# Fitting a minibinder to peptide deformylase, swap by swap

The surface this binder covers has two parts: a cleft lined with glycine-containing loops and hydrophobic side chains, and beside it an exposed strand rich in acidic residues. Both belong to peptide deformylase from an Actinomycetota bacterium, an enzyme that removes the formyl group from newly made proteins.

Target sequence: MAIFPVKFFGDPVLREKSNIVEKISEDVRVLSTNMANTMYDACGIGLAAPQIGILRQVVVIDMDKNNYVVYINPTIVEISKSTEIEDEGCLCVPNISVPVKRAKSVVVKALDLKGRALDIEADDLLARILQHEIDHLNGLTILDRTDDKARKSAIQEFLEPKQQEA

Starting minibinder, 77 residues: NKREEMLEFWKFKEKLSPEQRKLFRKLRRAAKYMSEEEVEEEMEELIEEDEELEFTEEQREKFLYYLILFPNNFFLF

Every structure and binding verdict here comes from computation rather than experiment.

In the starting model, the binder's first helix lays Arg3, Leu7 and Trp10 against the target. Its second helix faces the acidic strand, and its C-terminal loop reaches into the cleft. Each mutant makes one swap in the template, meaning the best design so far, and is judged against it.

## Arg29 to Asn

Arg29, on the binder's second helix, forms a salt bridge with target Asp87. With asparagine in its place, the prediction is essentially no change from the template, so arginine stays.

Asn29 makes no lasting contact with the target. The bridge therefore seems dispensable, perhaps because other binder arginines lie near the same aspartate.

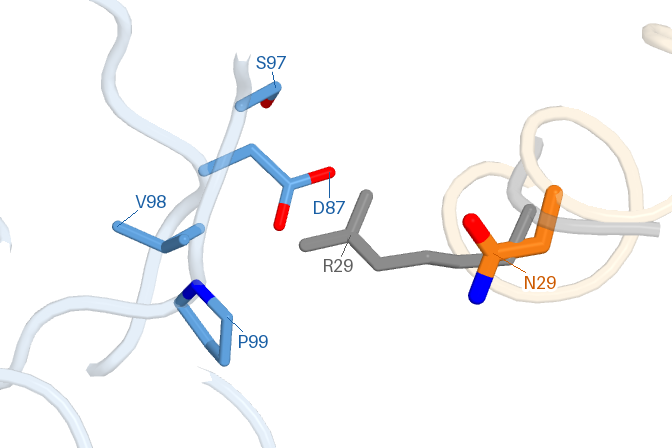
Arg29 to Asn, with the old side chain in gray, the new one in orange, and target Asp87, Ser97, Val98 and Pro99 in blue. These views use one predicted model apiece and draw its polar contacts as dashes; some don't hold up in repeat predictions, and the text doesn't count them.

## Glu14 to Met

Glu14, on the binder's first helix, sits close to another negative charge, target Asp124. The methionine mutant is classed as affinity-enhancing in the prediction and becomes the template.

Met14 only grazes target Glu84, Glu86 and Asp124. Nearby, binder Trp10 gains a hydrogen bond to Asp124, while binder Met6 and Lys13 settle against target Ile45 and Glu86, respectively. The benefit probably comes from relieving repulsion more than from anything methionine touches.

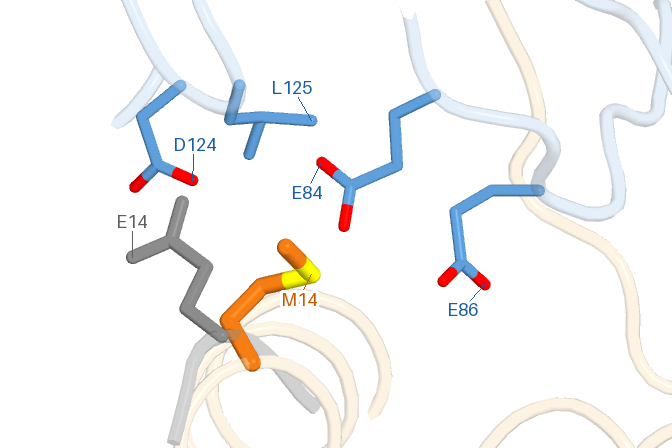
Glu14 to Met, beside target Glu84, Glu86, Asp124 and Leu125.

## Lys13 to Val

Binder Lys13, also on the first helix, rests against target Glu86 and forms a salt bridge with it. Relative to the template, valine makes the predicted interaction weaker.

Val13 finds no regular partner, and binder Trp10 loses its hydrogen bond to target Asp124. A short, uncharged side chain apparently cannot replace lysine's pairing with the acidic strand.

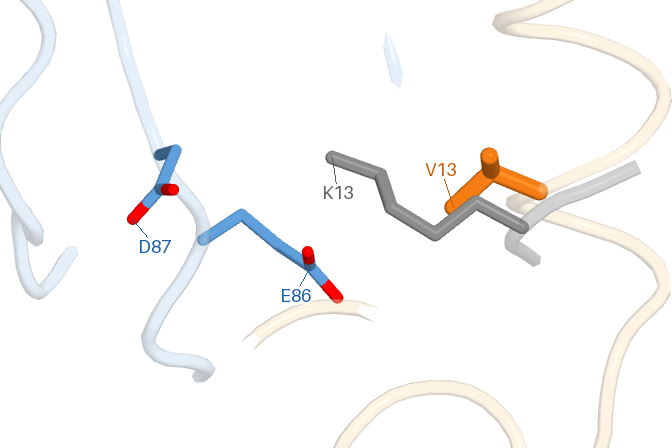
Lys13 to Val, with target Glu86 and Asp87.

## Arg21 to Ile

From the binder's second helix, Arg21 forms salt bridges with target Glu84 and Glu86. Swapping in isoleucine gives a large predicted regression from the template.

Ile21 holds neither acid. The losses reach the first helix, where binder Arg3 gives up its hydrogen bond to the target's Gly44 backbone and Trp10 parts from target Asp124 and Arg128. This suggests that Arg21 helps position the whole binder.

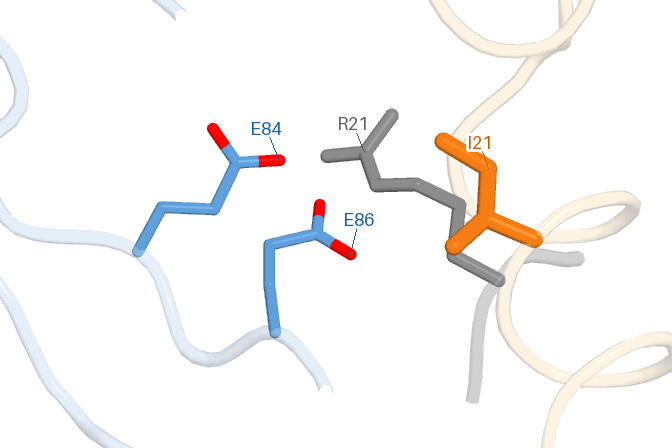
Arg21 to Ile, with target Glu84 and Glu86.

## Arg29 to Phe

In the current template, binder Arg29 pairs with target Asp87 and leans on Pro99. The phenylalanine mutant's computed classification is affinity-reducing.

Phe29 has no persistent contact, and binder Arg25 stops packing against target Glu86. Since asparagine also drops the salt bridge at no evident cost, lost charge is an incomplete explanation. A bulky hydrophobic ring may simply suit this polar edge poorly.

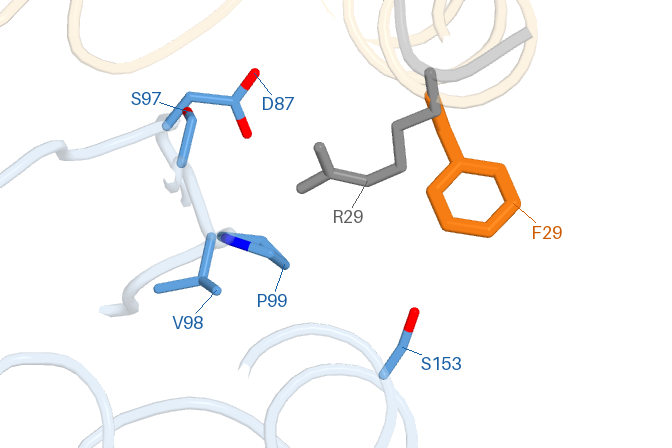
Arg29 to Phe, near target Asp87, Ser97, Val98, Pro99 and Ser153.

## Arg28 to Glu

Binder Arg28, on the second helix, only brushes target Asp87 and Ser97 in this template. Reversing its charge with glutamate makes the modelled interaction weaker.

Glu28 puts a negative charge next to Asp87, and binder Lys2, Arg3 and Met6 lose contacts farther away. Repulsion is the likely cause: even a lightly engaged position feels the charge of the surface opposite.

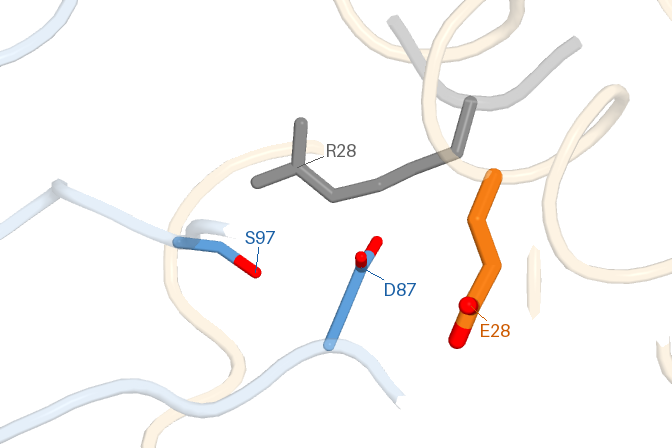
Arg28 to Glu, with target Asp87 and Ser97.

## Phe75 to Pro

Phe75, in the binder's terminal loop, makes a backbone-to-backbone hydrogen bond with target Gly89. Proline here is a predicted improvement on the template and is carried forward alongside Met14.

Pro75 keeps that bond, while its neighbor Phe74 now lies against target Gly89 and Ser97. Proline restricts backbone rotation, so it may hold the loop in a shape that fits the cleft.

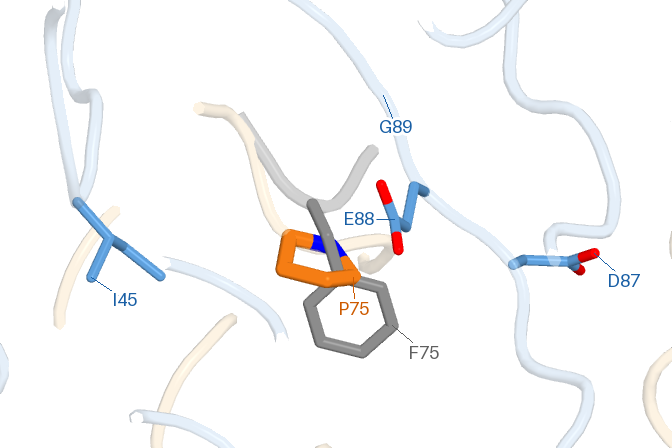
Phe75 to Pro, among target Ile45, Asp87, Glu88 and Gly89.

## Lys13 to Ala

Binder Lys13 still touches target Glu86 and pairs with its charge. Trimming it to alanine is classed as strongly affinity-reducing in the prediction.

Ala13 does not engage the target, and the bond from binder Trp10 to target Asp124 disappears again. Alanine favors helices, unlike valine, so the shared problem is more plausibly the missing long, positive side chain than a disturbed helix.

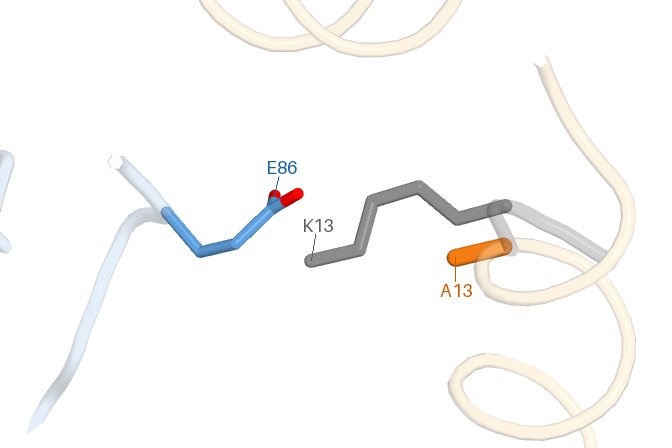
Lys13 to Ala, with target Glu86.

## Leu76 to Gly

In the binder's loop, Leu76 hydrogen-bonds backbone to backbone with target Ile45 and nestles against Gly89 and Leu91. Compared with the template, glycine weakens predicted binding.

Gly76 merely skims the cleft's loops, without the steady bond to Ile45. Removing the side chain probably both leaves a gap and frees the backbone to wander.

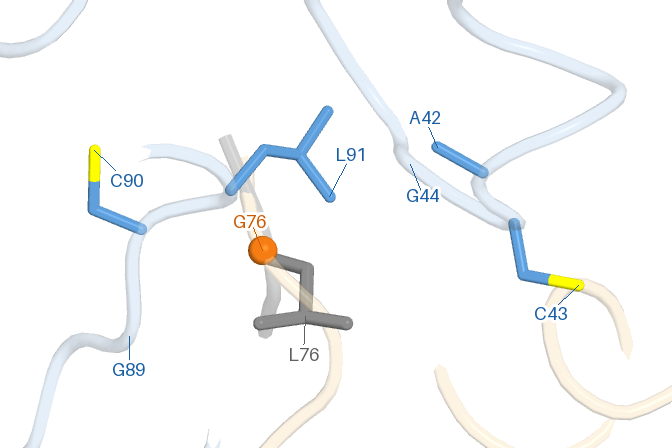
Leu76 to Gly, with target Ala42, Cys43, Gly44, Gly89, Cys90 and Leu91.

## Leu7 to Tyr

Leu7, on the binder's first helix, meets the hydrophobic target residues Ile45 and Met63. Tyrosine comes out as a computed regression from the template.

Tyr7 keeps those partners, reaches target Asp64 and Leu125, and hydrogen-bonds to the backbone of Asp62 and Asp64. Meanwhile, binder Arg3 loses its own bond to the Asp64 backbone. The ring may compete with Arg3, though the contacts alone do not clearly explain the result.

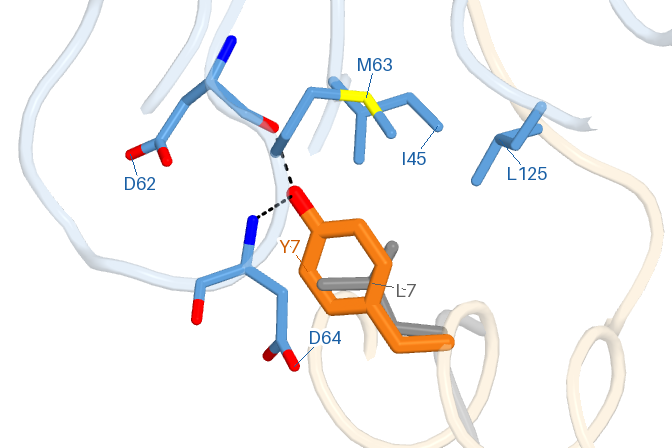
Leu7 to Tyr, among target Ile45, Asp62, Met63, Asp64 and Leu125.

## Pro75 to Tyr

Binder Pro75 holds a backbone hydrogen bond with target Gly89. The tyrosine mutant is predicted to be affinity-reducing, so proline remains.

Tyr75 preserves the bond and adds contact with target Asp87 and Glu88, while binder Asn73 reaches target Asn95 and Ile96. However, binder Lys2, Arg25 and Arg28 all lose packing. Both aromatic residues tried here trail proline, which suggests that loop shape matters more than side-chain area.

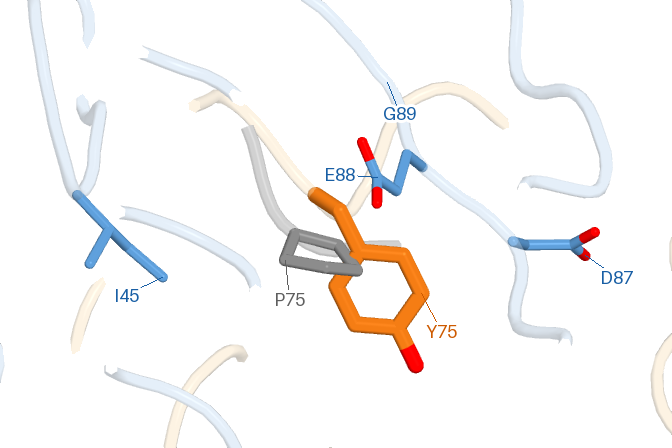
Pro75 to Tyr, with target Ile45, Asp87, Glu88 and Gly89.

## Phe77 to Met

The binder's C-terminal Phe77 sits among target Ile45, Glu88, Leu125, Arg128, Ile129 and His132, its backbone hydrogen-bonded to Gln51 and Leu91. Methionine makes the predicted interaction stronger, and this mutant becomes the template.

Met77 lets go of Leu125 and Arg128 but keeps the rest and adds a backbone bond with target Gly89. Binder Pro75 now touches target Leu125, and Leu76 touches target Gly44. A slimmer, flexible hydrophobic side chain seems to let the whole loop seat better.

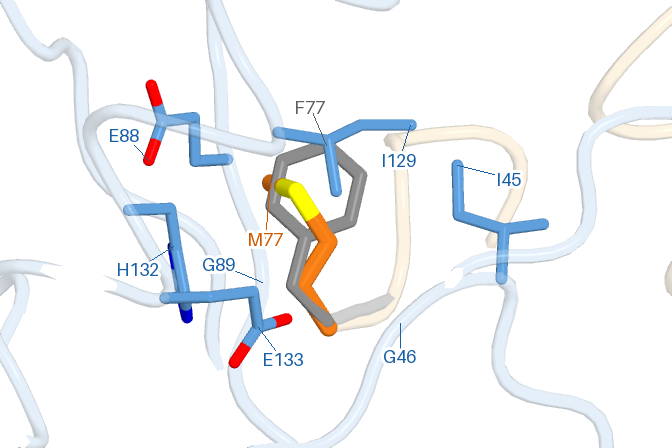
Phe77 to Met, surrounded by target Ile45, Gly46, Glu88, Gly89, Ile129, His132 and Glu133.

## Arg21 to Tyr

Binder Arg21 continues to bridge target Glu84 and Glu86. With tyrosine, the prediction is a steep regression from the template.

Tyr21 touches Glu86 and hydrogen-bonds to it, but does not hold Glu84. As with isoleucine, binder Trp10 loses target Asp124 and Arg128. A neutral hydrogen bond appears to be a poor substitute for a charged group spanning both acids.

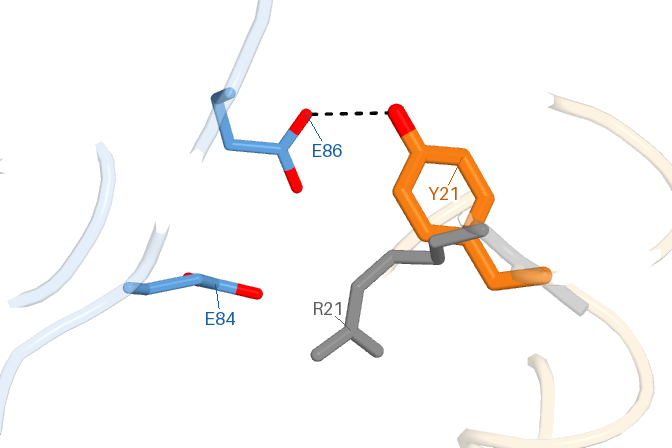
Arg21 to Tyr, beside target Glu84 and Glu86.

## Met77 to Gln

Binder Met77 lies against target Ile45, Glu88, Ile129 and His132, with its backbone bonded to Gln51, Gly89 and Leu91. The similarly sized glutamine is computed to be strongly affinity-reducing.

Gln77 hydrogen-bonds to target Gln51, His132, Glu133 and the Leu91 backbone, but loses both isoleucines and the Gly89 bond. The new polar contacts probably cannot repay the lost hydrophobic packing and the cost of stripping water from an amide.

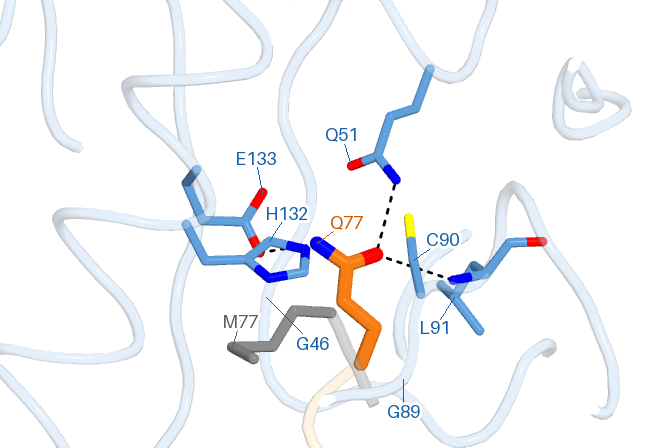
Met77 to Gln, among target Gly46, Gln51, Gly89, Cys90, Leu91, His132 and Glu133.

## Phe74 to Ile

Phe74, in the binder's loop, spreads across target Asp87, Glu88, Gly89, Ile96 and Ser97. Relative to the template, isoleucine leaves the modelled interaction weaker.

Ile74 no longer reaches Gly89 or Ile96, and binder Pro75 slips off target Leu125. Hydrophobicity alone seems insufficient here, where the ring's breadth probably matters.

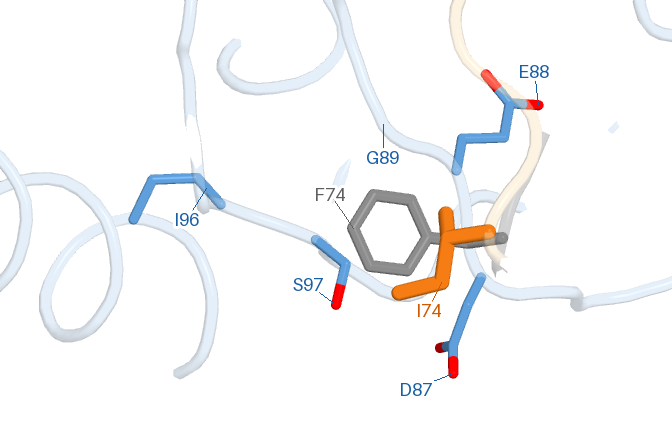
Phe74 to Ile, with target Asp87, Glu88, Gly89, Ile96 and Ser97.

## Arg21 to Lys

This swap replaces binder Arg21, the partner of target Glu84 and Glu86, with another positive residue. The result is a large predicted step back from the template.

Lys21 makes no stable contact, and binder Arg25 loses its packing along target Ile85, Glu86 and Asp87. Taken with isoleucine and tyrosine, this implies that the position needs arginine's reach and forked guanidinium group as well as its charge.

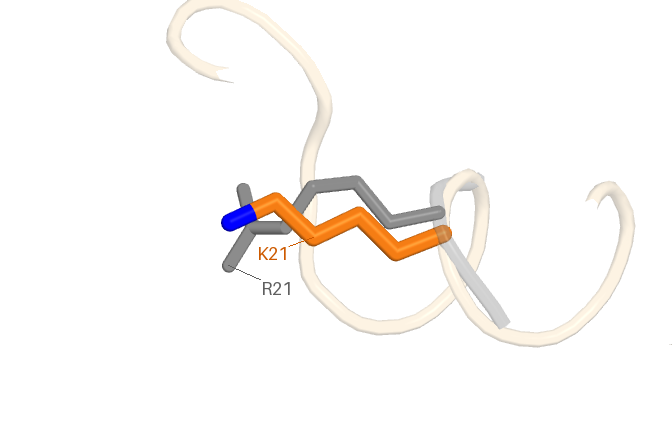
Arg21 to Lys, with the old binder laid onto the new pose and no target residue near enough to draw.

## Leu76 to Asn

Binder Leu76 now fits against target Gly44, Gly89, Cys90 and Leu91 while bonding to the Ile45 backbone. The asparagine mutant's predicted class is affinity-reducing, so leucine stays.

Asn76 keeps the backbone bond but retains packing only with Leu91. Since glycine also falls short, the position likely needs a hydrophobic side chain that fills the space between the target's loops.

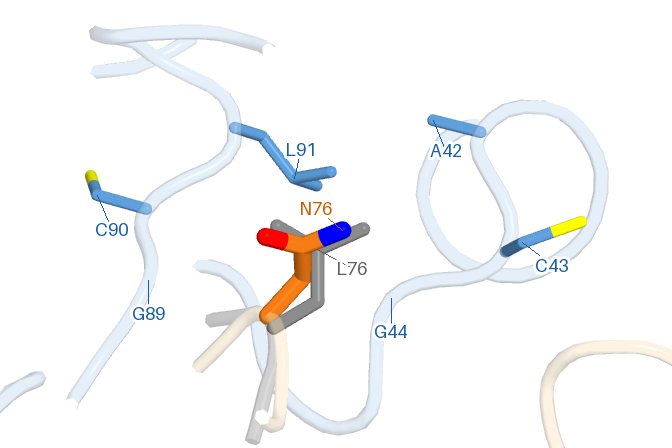
Leu76 to Asn, with target Ala42, Cys43, Gly44, Gly89, Cys90 and Leu91.

## The resulting design

The best design carries Glu14 to Met, Phe75 to Pro and Phe77 to Met. It is predicted to be far better than the starting binder, and its interface is modelled with confidence.

Final sequence: NKREEMLEFWKFKMKLSPEQRKLFRKLRRAAKYMSEEEVEEEMEELIEEDEELEFTEEQREKFLYYLILFPNNFPLM

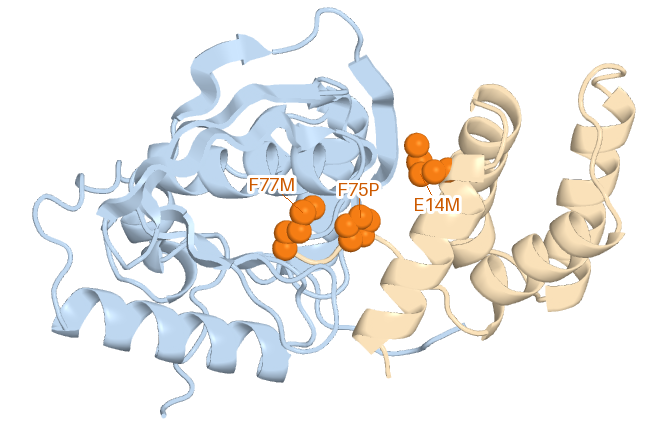
The whole final complex, with the target in pale blue, the binder in pale orange and the side chains that differ from the start as orange spheres.

## What this target wants from a binder

In the cleft, the predictions favor a loop that hydrogen-bonds to the backbone of target Ile45, Gly89 and Leu91. The preferred binder side chains are a broad aromatic at 74, proline at 75, a space-filling leucine at 76 and a flexible, hydrophobic methionine at 77.

Along the acidic strand, they favor well-placed positive charge. Binder Arg21 spans target Glu84 and Glu86, and even lysine cannot stand in for it. Lys13 supplies another long, positive partner for Glu86. Binder position 29 is more forgiving, accepting asparagine though not phenylalanine.

On the binder's first helix, leucine is preferred to tyrosine at 7, and uncharged methionine to glutamate at 14. Arg3 and Trp10 make extensive modelled contacts, around target Asp62 and Leu125 respectively, although no swap tests them directly.

The predictions argue against placing acids near target Asp87 or Asp124, putting polar side chains at binder positions 76 and 77, and adding bulk just to gain contacts. Tyrosine at binder position 7 or 75 touches more of the target yet lowers predicted affinity, so judge each swap by what happens across the whole interface.